Q: The target is UPF0235 protein A3840_02065, from Alphaproteobacteria.

Target sequence: MQASGLILHVRVTPNAGRDAIMGVESRDDGTSVLRVRVAAVPDKGKANAALMALLARALDVPKSSLSLVSGETGRIKALAVKGDADLLAARARALA

Starting minibinder sequence: SLEEEMERLIEELSKKAVEDLKRSIFLSEDFERLYKNFLRVVRKFPDKEEFARRFRERLIKRLKENGYKGFVEKFGKDIDKLLKEAVEEVKR

The predicted pose of the binder on its target:
Amino acid sequence: MQASGLILHVRVTPNAGRDAIMGVESRDDGTSVLRVRVAAVPDKGKANAALMALLARALDVPKSSLSLVSGETGRIKALAVKGDADLLAARARALA
Amino acid sequence: SLEEEMERLIEELSKKAVEDLKRSIFLSEDFERLYKNFLRVVRKFPDKEEFARRFRERLIKRLKENGYKGFVEKFGKDIDKLLKEAVEEVKR
């Protein structure tokens, strides 16, 4: 059995004026990251929680569908999003 | 020797899996690629369970070293199942 869903790569700016998804940024290695701003303070626990809440709302999935799989303490993070991969990919592309 | 070849392939496969994850978008593609790559290699060895055990240990260690402890926590059982399925497939 294979897990279904996406890996989302995000760049997080904490302590922003408000929570917002800013669009997709292309990186030098050919990959892309979703730029996200959160109002929460840079305490990694609070910013990470705010990030996951924002993305769950934006993707219209339960927060329990999201897991931080990399980047606990870094600005570049990877989140696994469980669910129908094609549906989630369409929703994620709409955020770009 | 067989031991040296086993160790070399374990390092190669585990390194590849982590590099693939760093660029990953679709979870199913990551798991499919891991399965196919592992399946191709494990059939070469007589003690397939031992190869799988050592590969699993090295993959988990490499994932943690590369900041993917969260991935291990979330998907460790999926990895276990995938490796078991591959061993059973090649033994048929």

A: Every structure here is a computed model, and every effect on binding is predicted from those models rather than measured.

Q: The first round makes three binder replacements: Phe26Lys, Phe71Tyr and Glu85Ile. Phe26, in a loop, rests on the target's Leu6, Ala85 and Ala89. In helix 4, Phe71 meets target Val69 through packing and a backbone hydrogen bond, while Glu85 grazes target Met1. Does the variant outperform the start?

A: No, it is predicted to bind far worse, with no reliable placement on the target. A charged lysine probably suits the nonpolar patch under Phe26 poorly, though any of the three replacements could contribute. The start remains the incumbent, the best design so far.

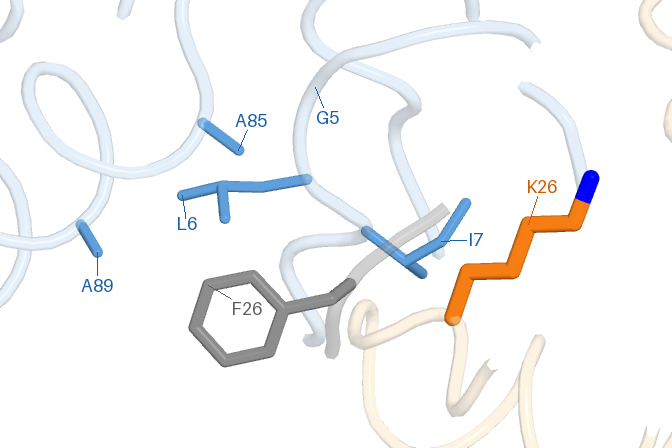
Phe26Lys is overlaid on the earlier pose, with the old side chain gray, the new one orange, and target residues including Leu6, Ala85 and Ala89 blue. In every panel, a dashed line is a polar contact in that particular model; the text goes by what most predictions agree on, which may be fewer bonds.

Q: Binder Arg23, in helix 1, lies against target Thr31. What happens to binding with Arg23Leu?

A: Predicted binding decreases, and the bound arrangement becomes uncertain. Leucine may lack the reach and polar tip that suit this spot, so Arg23 stays.

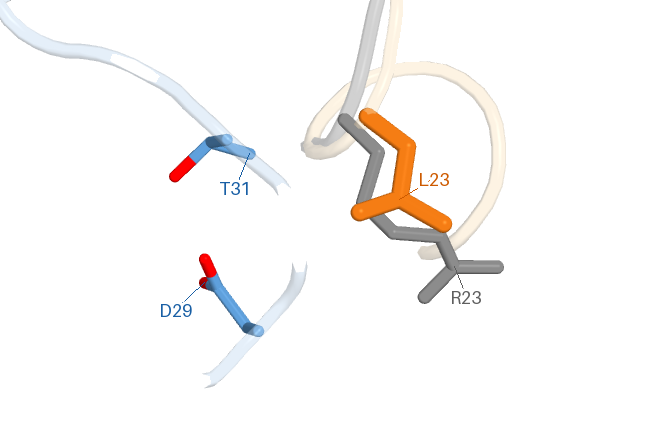
Arg23Leu is shown beside target Asp29 and Thr31.

Q: How would Leu21Tyr, Glu32Tyr and Gly70Ser change the interaction? The old residues, in helices 1, 2 and 4, only brush the target: Leu21 at His9, Glu32 at Gln2, and Gly70 at Leu68 and Val69.

A: They are expected to weaken it greatly, and no convincing complex emerges. All three add bulk, which might crowd the interface edge, but such faint contacts don't identify a cause.

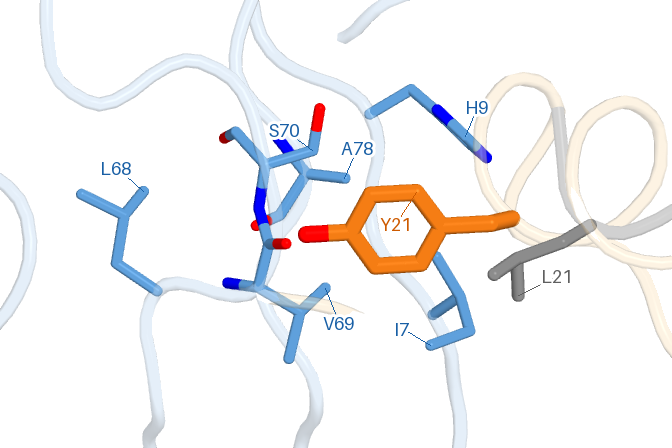
Leu21Tyr is overlaid on the earlier pose near target Ile7, His9 and Val69.

Q: Quick check on Glu85Arg, at the helix 4 position that skims target Met1: gain, loss, or wash?

A: A predicted loss, with no dependable pose. The charge reverses, but that one glancing contact doesn't explain the result.

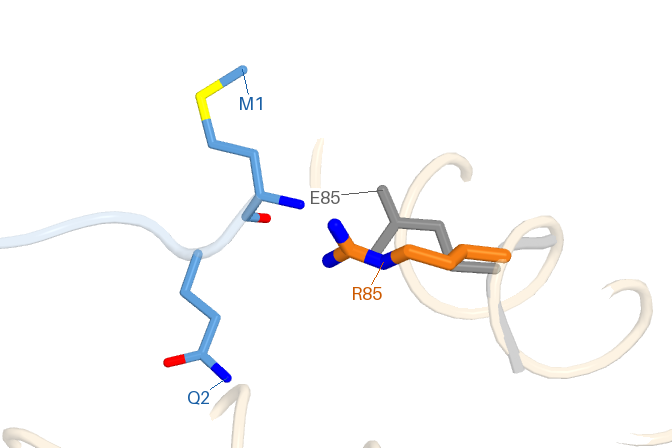
Glu85Arg is overlaid on the earlier pose beside target Met1 and Gln2.

Q: Next come Arg23Phe, Phe71His and Glu85Asp. The old residues respectively touch target Thr31, hold target Val69 and graze target Met1. Does this variant outperform the incumbent?

A: No, it underperforms by a wide margin in the prediction, and its placement is unresolved. Losing Arg23 was already unfavorable alone, and histidine may cover target Val69 less well than the more hydrophobic phenylalanine. Their shares can't be separated.

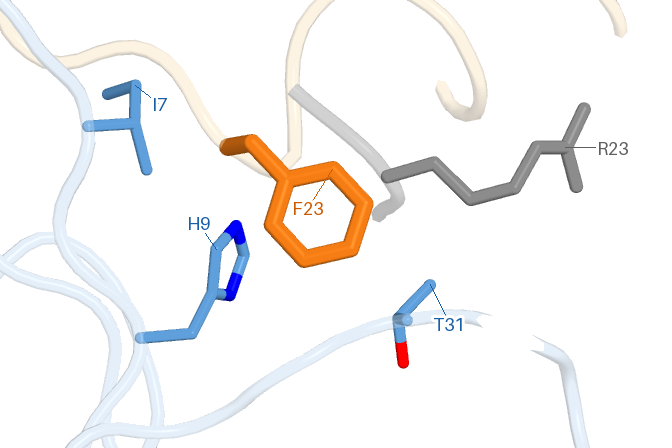
Arg23Phe is overlaid on the earlier pose with target Ile7, His9 and Thr31.

Q: Binder Phe31, in helix 2, leans on target Gln2 and Ala3. If Phe31Lys goes in, what happens to binding?

A: Computed binding decreases, leaving no clear docking position. The ring probably gives the target's N-terminal segment a flat, nonpolar surface that a flexible, charged lysine cannot supply.

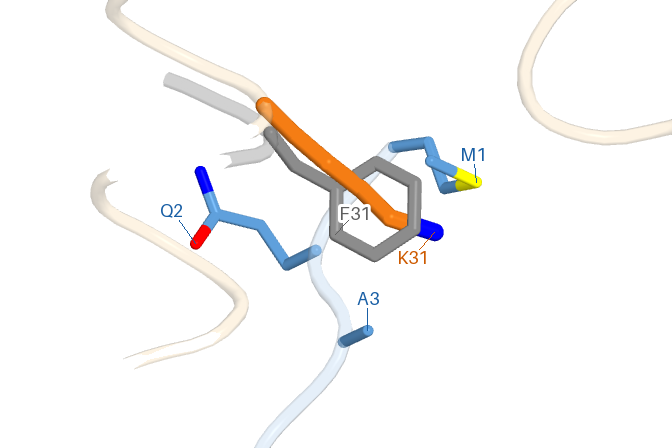
Phe31Lys is shown with target Met1, Gln2 and Ala3.

Q: Ile25, in the binder's loop, shares a backbone hydrogen bond with target Ile7. How would Ile25Phe change the interaction?

A: It would strengthen it, according to the prediction. Phe25 keeps that bond and adds packing against the target's Leu6, Leu8, Ala89 and Ala92, while the backbone of binder Leu21 gains a hydrogen bond to target His9. The larger ring seems to reach a hydrophobic patch between the target's strand and helix. Ile25Phe is carried forward.

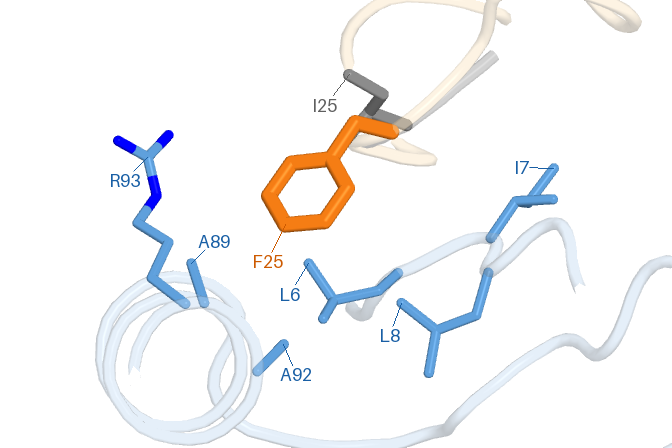
Ile25Phe is shown among target Leu6, Leu8, Ala89 and Ala92.

Q: In this incumbent, Arg23 touches target Thr31 and hydrogen-bonds to the backbone of target Asp29. Is Arg23Glu a gain, loss, or wash?

A: A large predicted loss, without a trustworthy pose. Glutamate cannot donate arginine's hydrogen bond, and its negative charge may be repelled by target Asp29.

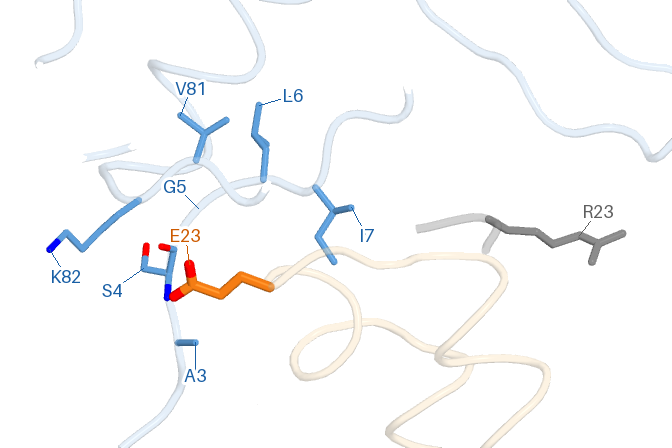
Arg23Glu is overlaid on the earlier pose, with target residues including Ala3, Leu6, Ile7 and Lys82.

Q: The next round combines Phe26Met, Leu27Met and Phe71Leu. Phe26 covers target Leu6, Ala85 and Ala89. Leu27, in helix 2, touches target Ala3 and Ile7 and pairs backbones with Gly5. Phe71 contacts target Ile7 and Val69, pairing backbones with the latter. Does the variant beat the incumbent?

A: No, it is predicted to underperform. Met26 contacts target Leu6, Ala89 and Arg93, and Leu71 keeps only its backbone bond. The loop slides along the target's strand: Met27 pairs with target Ile7, while Phe25 leaves target Leu6 and picks up His9 and Val24. Binder Arg23 trades target Thr31 for a backbone bond with Ser32. Poorer side-chain fit may allow this slippage, but no single replacement can be blamed.

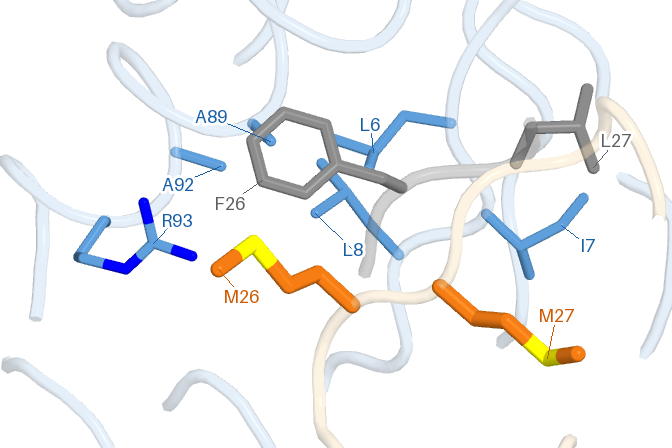
Phe26Met and Leu27Met are shown near target Leu6, Ile7 and Arg93, with the old binder overlaid on the new pose.

Q: Suppose Phe26Met comes with Leu27Phe and Tyr68Arg instead. Phe26 and Leu27 start from those same contacts, and Tyr68, in helix 4, hydrogen-bonds to target His9 and rests on Ser70. What happens to binding?

A: Modelled binding drops sharply, and the binder finds no well-defined position. Phenylalanine may be too bulky at 27, or the rings at 26 and 68 may be missed; this round can't distinguish them.

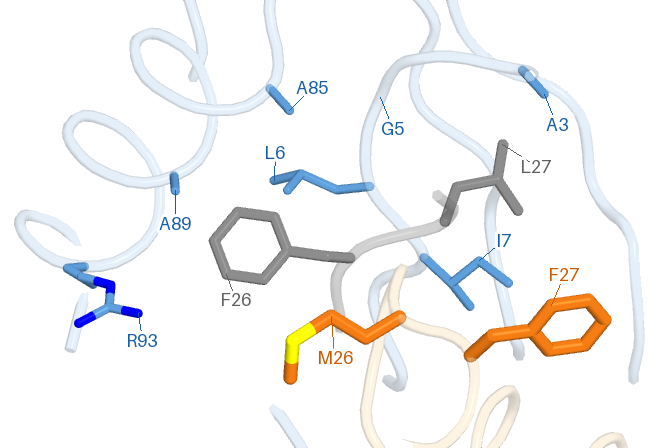
Phe26Met and Leu27Phe are overlaid on the earlier pose near target Gly5, Leu6, Ile7 and Ala89.

Q: Binder Phe75, in helix 4, sits against target Ala80. How would Phe75Val change the interaction?

A: It is predicted to weaken it severely, with no reliable complex to inspect. Alanine protrudes very little from the target's strand, so valine is probably too short to reach it.

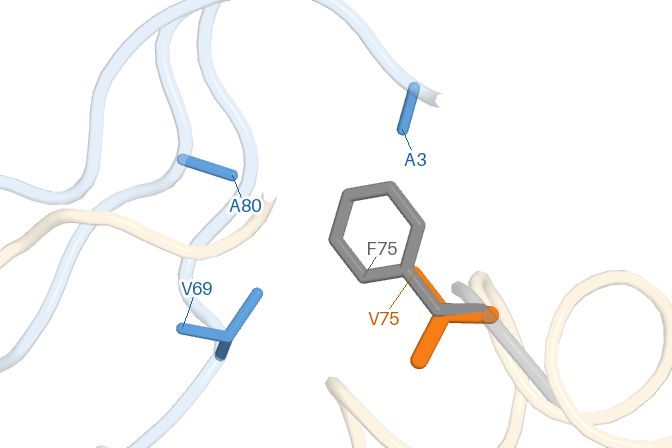
Phe75Val is overlaid on the earlier pose with target Ala3, Val69 and Ala80.

Q: What about Leu21Gln, Phe75Trp and Lys81Leu? Leu21's backbone bonds to target His9, Phe75 meets target Ala80, and Lys81, in helix 4, has no lasting target contact. Gain, loss, or wash?

A: A heavy computed loss, and the pose is uncertain. Tryptophan might overfill the space at 75, but the other replacements could also disturb the binder's helices.

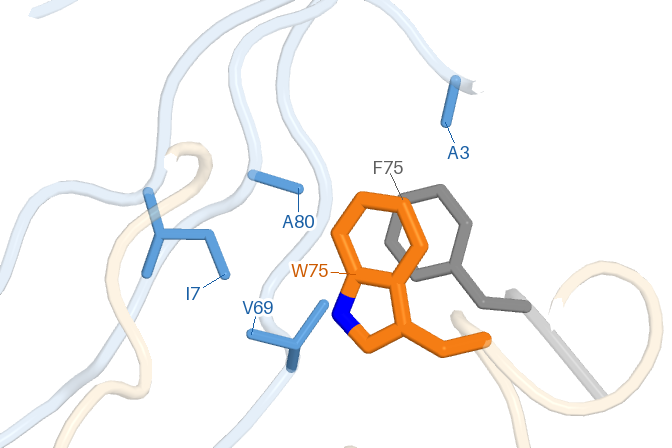
Phe75Trp is overlaid on the earlier pose among target Ala3, Ile7, Val69 and Ala80.

Q: Ser28, in binder helix 2, only grazes target Ala3. Does Ser28Glu outperform the incumbent?

A: Yes, it is predicted to bind better. Glu28 still just brushes that alanine, and the backbones of binder Leu21 and Ser24 lose their hydrogen bonds to target His9, so the contacts don't explain the gain. Ser28Glu joins Ile25Phe in the incumbent.

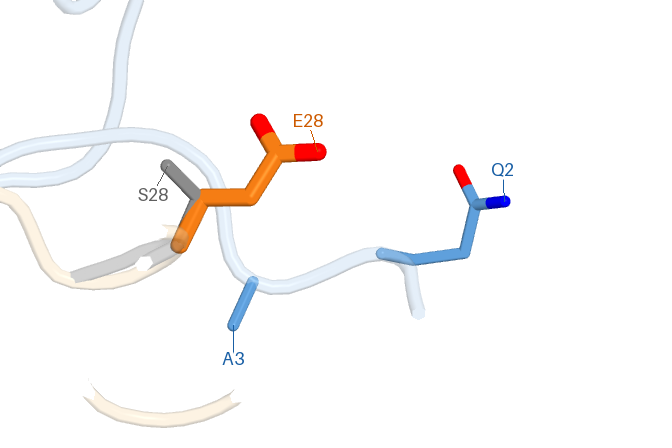
Ser28Glu is shown beside target Gln2 and Ala3.

Q: Binder Leu27 now lies across target Gly5, Leu6 and Ile7, with its backbone bonded to Gly5. What happens to binding with Leu27Asn?

A: Predicted binding falls steeply. The backbone pairing shifts by two residues: Asn27 bonds to target Ile7, and Phe25 moves from target Ile7 to His9, giving up Leu6 and Ala89 while gaining Val24. A polar side chain probably anchors this nonpolar stretch poorly.

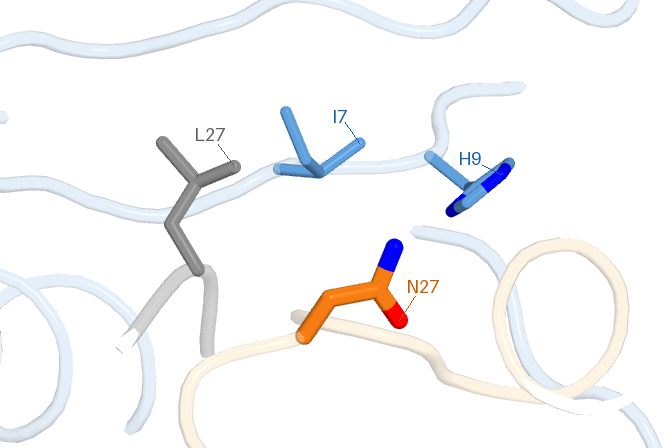
Leu27Asn is shown near target Ile7 and His9, with the old binder overlaid on the new pose.

Q: How would Leu27Ala change the interaction, starting from the same contacts with target Gly5, Leu6 and Ile7?

A: It would weaken it greatly in the model. The same shift appears, pairing Ala27 with target Ile7 and Phe25 with target His9. Being nonpolar seems insufficient here, since the side chain apparently needs the size and shape to hold the loop in register.

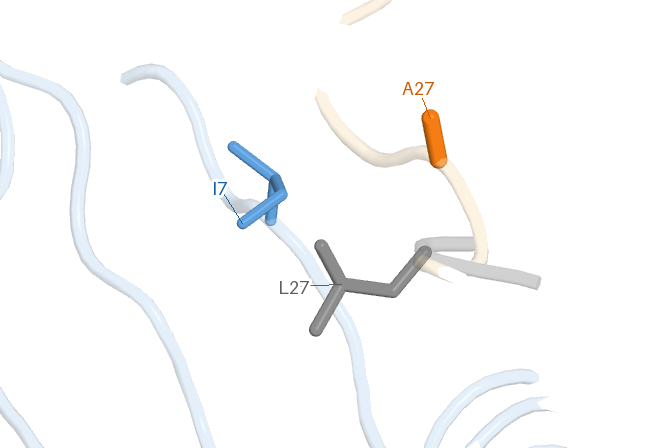
Leu27Ala is shown beside target Ile7, with the old binder overlaid on the new pose.

Q: Now take Phe26Tyr, Leu27Ile and Tyr68Trp. Phe26 rests on target Leu6, Ala85 and Ala89, Leu27 spans target Gly5 to Ile7, and Tyr68 bonds to target His9 and touches Ser70. Gain, loss, or wash?

A: A predicted gain, and all three enter the incumbent. Tyr26 keeps the ring's packing and adds a hydrogen bond to target Arg93. Ile27 preserves leucine's contacts and also reaches target Ala3. Trp68 gives up tyrosine's hydrogen bond but spreads over target His9, Val69, Ser70 and Ala78. Binder Ser24 also gains packing on target Ile7 and hydrogen bonds to His9. Keeping each side chain's character while extending its contacts probably helps, though none can be credited alone.

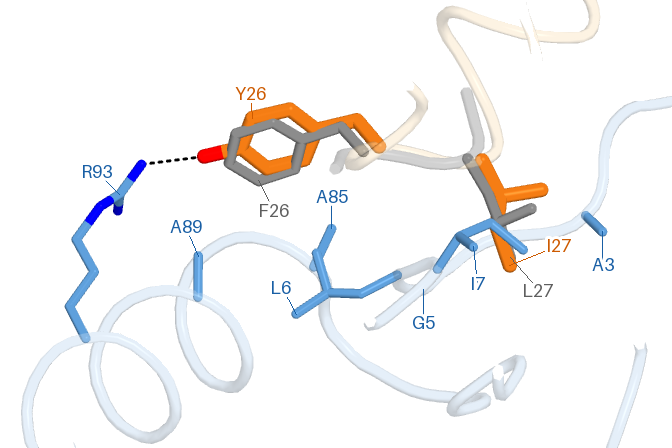
Leu27Ile and Phe26Tyr are shown with target residues including Ala3, Leu6, Ile7 and Arg93.

Q: Binder Phe25 nestles against target Leu6, Leu8 and Ala89 and pairs backbones with Ile7. Does Phe25Val outperform the incumbent?

A: No, its predicted binding is weaker. Val25 keeps the backbone bond but loses the packing. Target His9 also loses a hydrogen bond with binder Ser24 and its contact with Trp68. Like the original isoleucine, valine seems too short to fill the patch, so Phe25 stays.

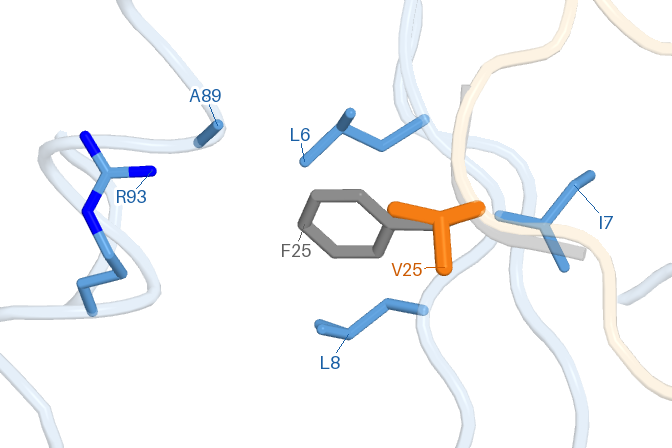
Phe25Val is shown among target Leu6, Ile7, Leu8 and Ala89.

Q: Which design is best overall?

A: The one carrying Ile25Phe, Phe26Tyr, Leu27Ile, Ser28Glu and Tyr68Trp. It is predicted to bind far better than the start, with a confidently modelled interface.

Final sequence: SLEEEMERLIEELSKKAVEDLKRSFYIEEDFERLYKNFLRVVRKFPDKEEFARRFRERLIKRLKENGWKGFVEKFGKDIDKLLKEAVEEVKR

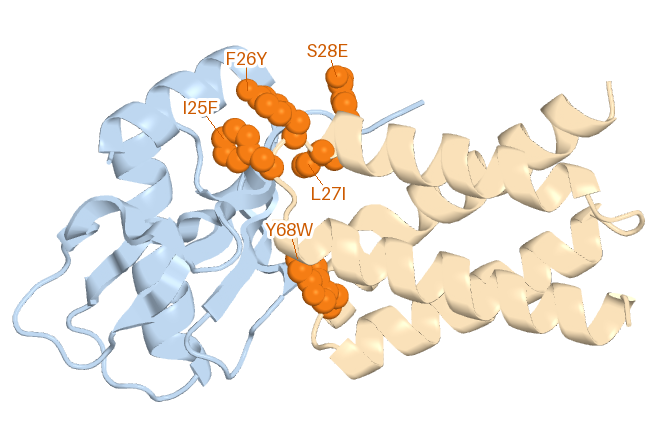
The whole final complex shows the target in pale blue and the binder in pale orange, with side chains that differ from the start as orange spheres.

Q: What does this target want from a binder?

A: The predictions favor backbone pairing with two target strands, supported by well-fitted hydrophobic side chains. Along target Gly5 to Ile7, they favor phenylalanine at binder position 25 to reach target Leu6, Leu8 and Ala89, an aromatic ring at 26, and leucine or isoleucine at 27.

Around target Val69, the best modelled design uses a broad aromatic residue at binder position 68, phenylalanines at 71 and 75, and Lys74 hydrogen-bonded to target Ser67. At the edges, the predictions favor keeping binder Arg23 and Phe31, and they prefer Glu28 for unclear reasons.

They argue against small or polar residues at binder position 27, shrinking 25 or 75 to valine, leucine or glutamate at 23, lysine at 31, and arginine at 85. Even a position that hardly meets the target can change predicted binding.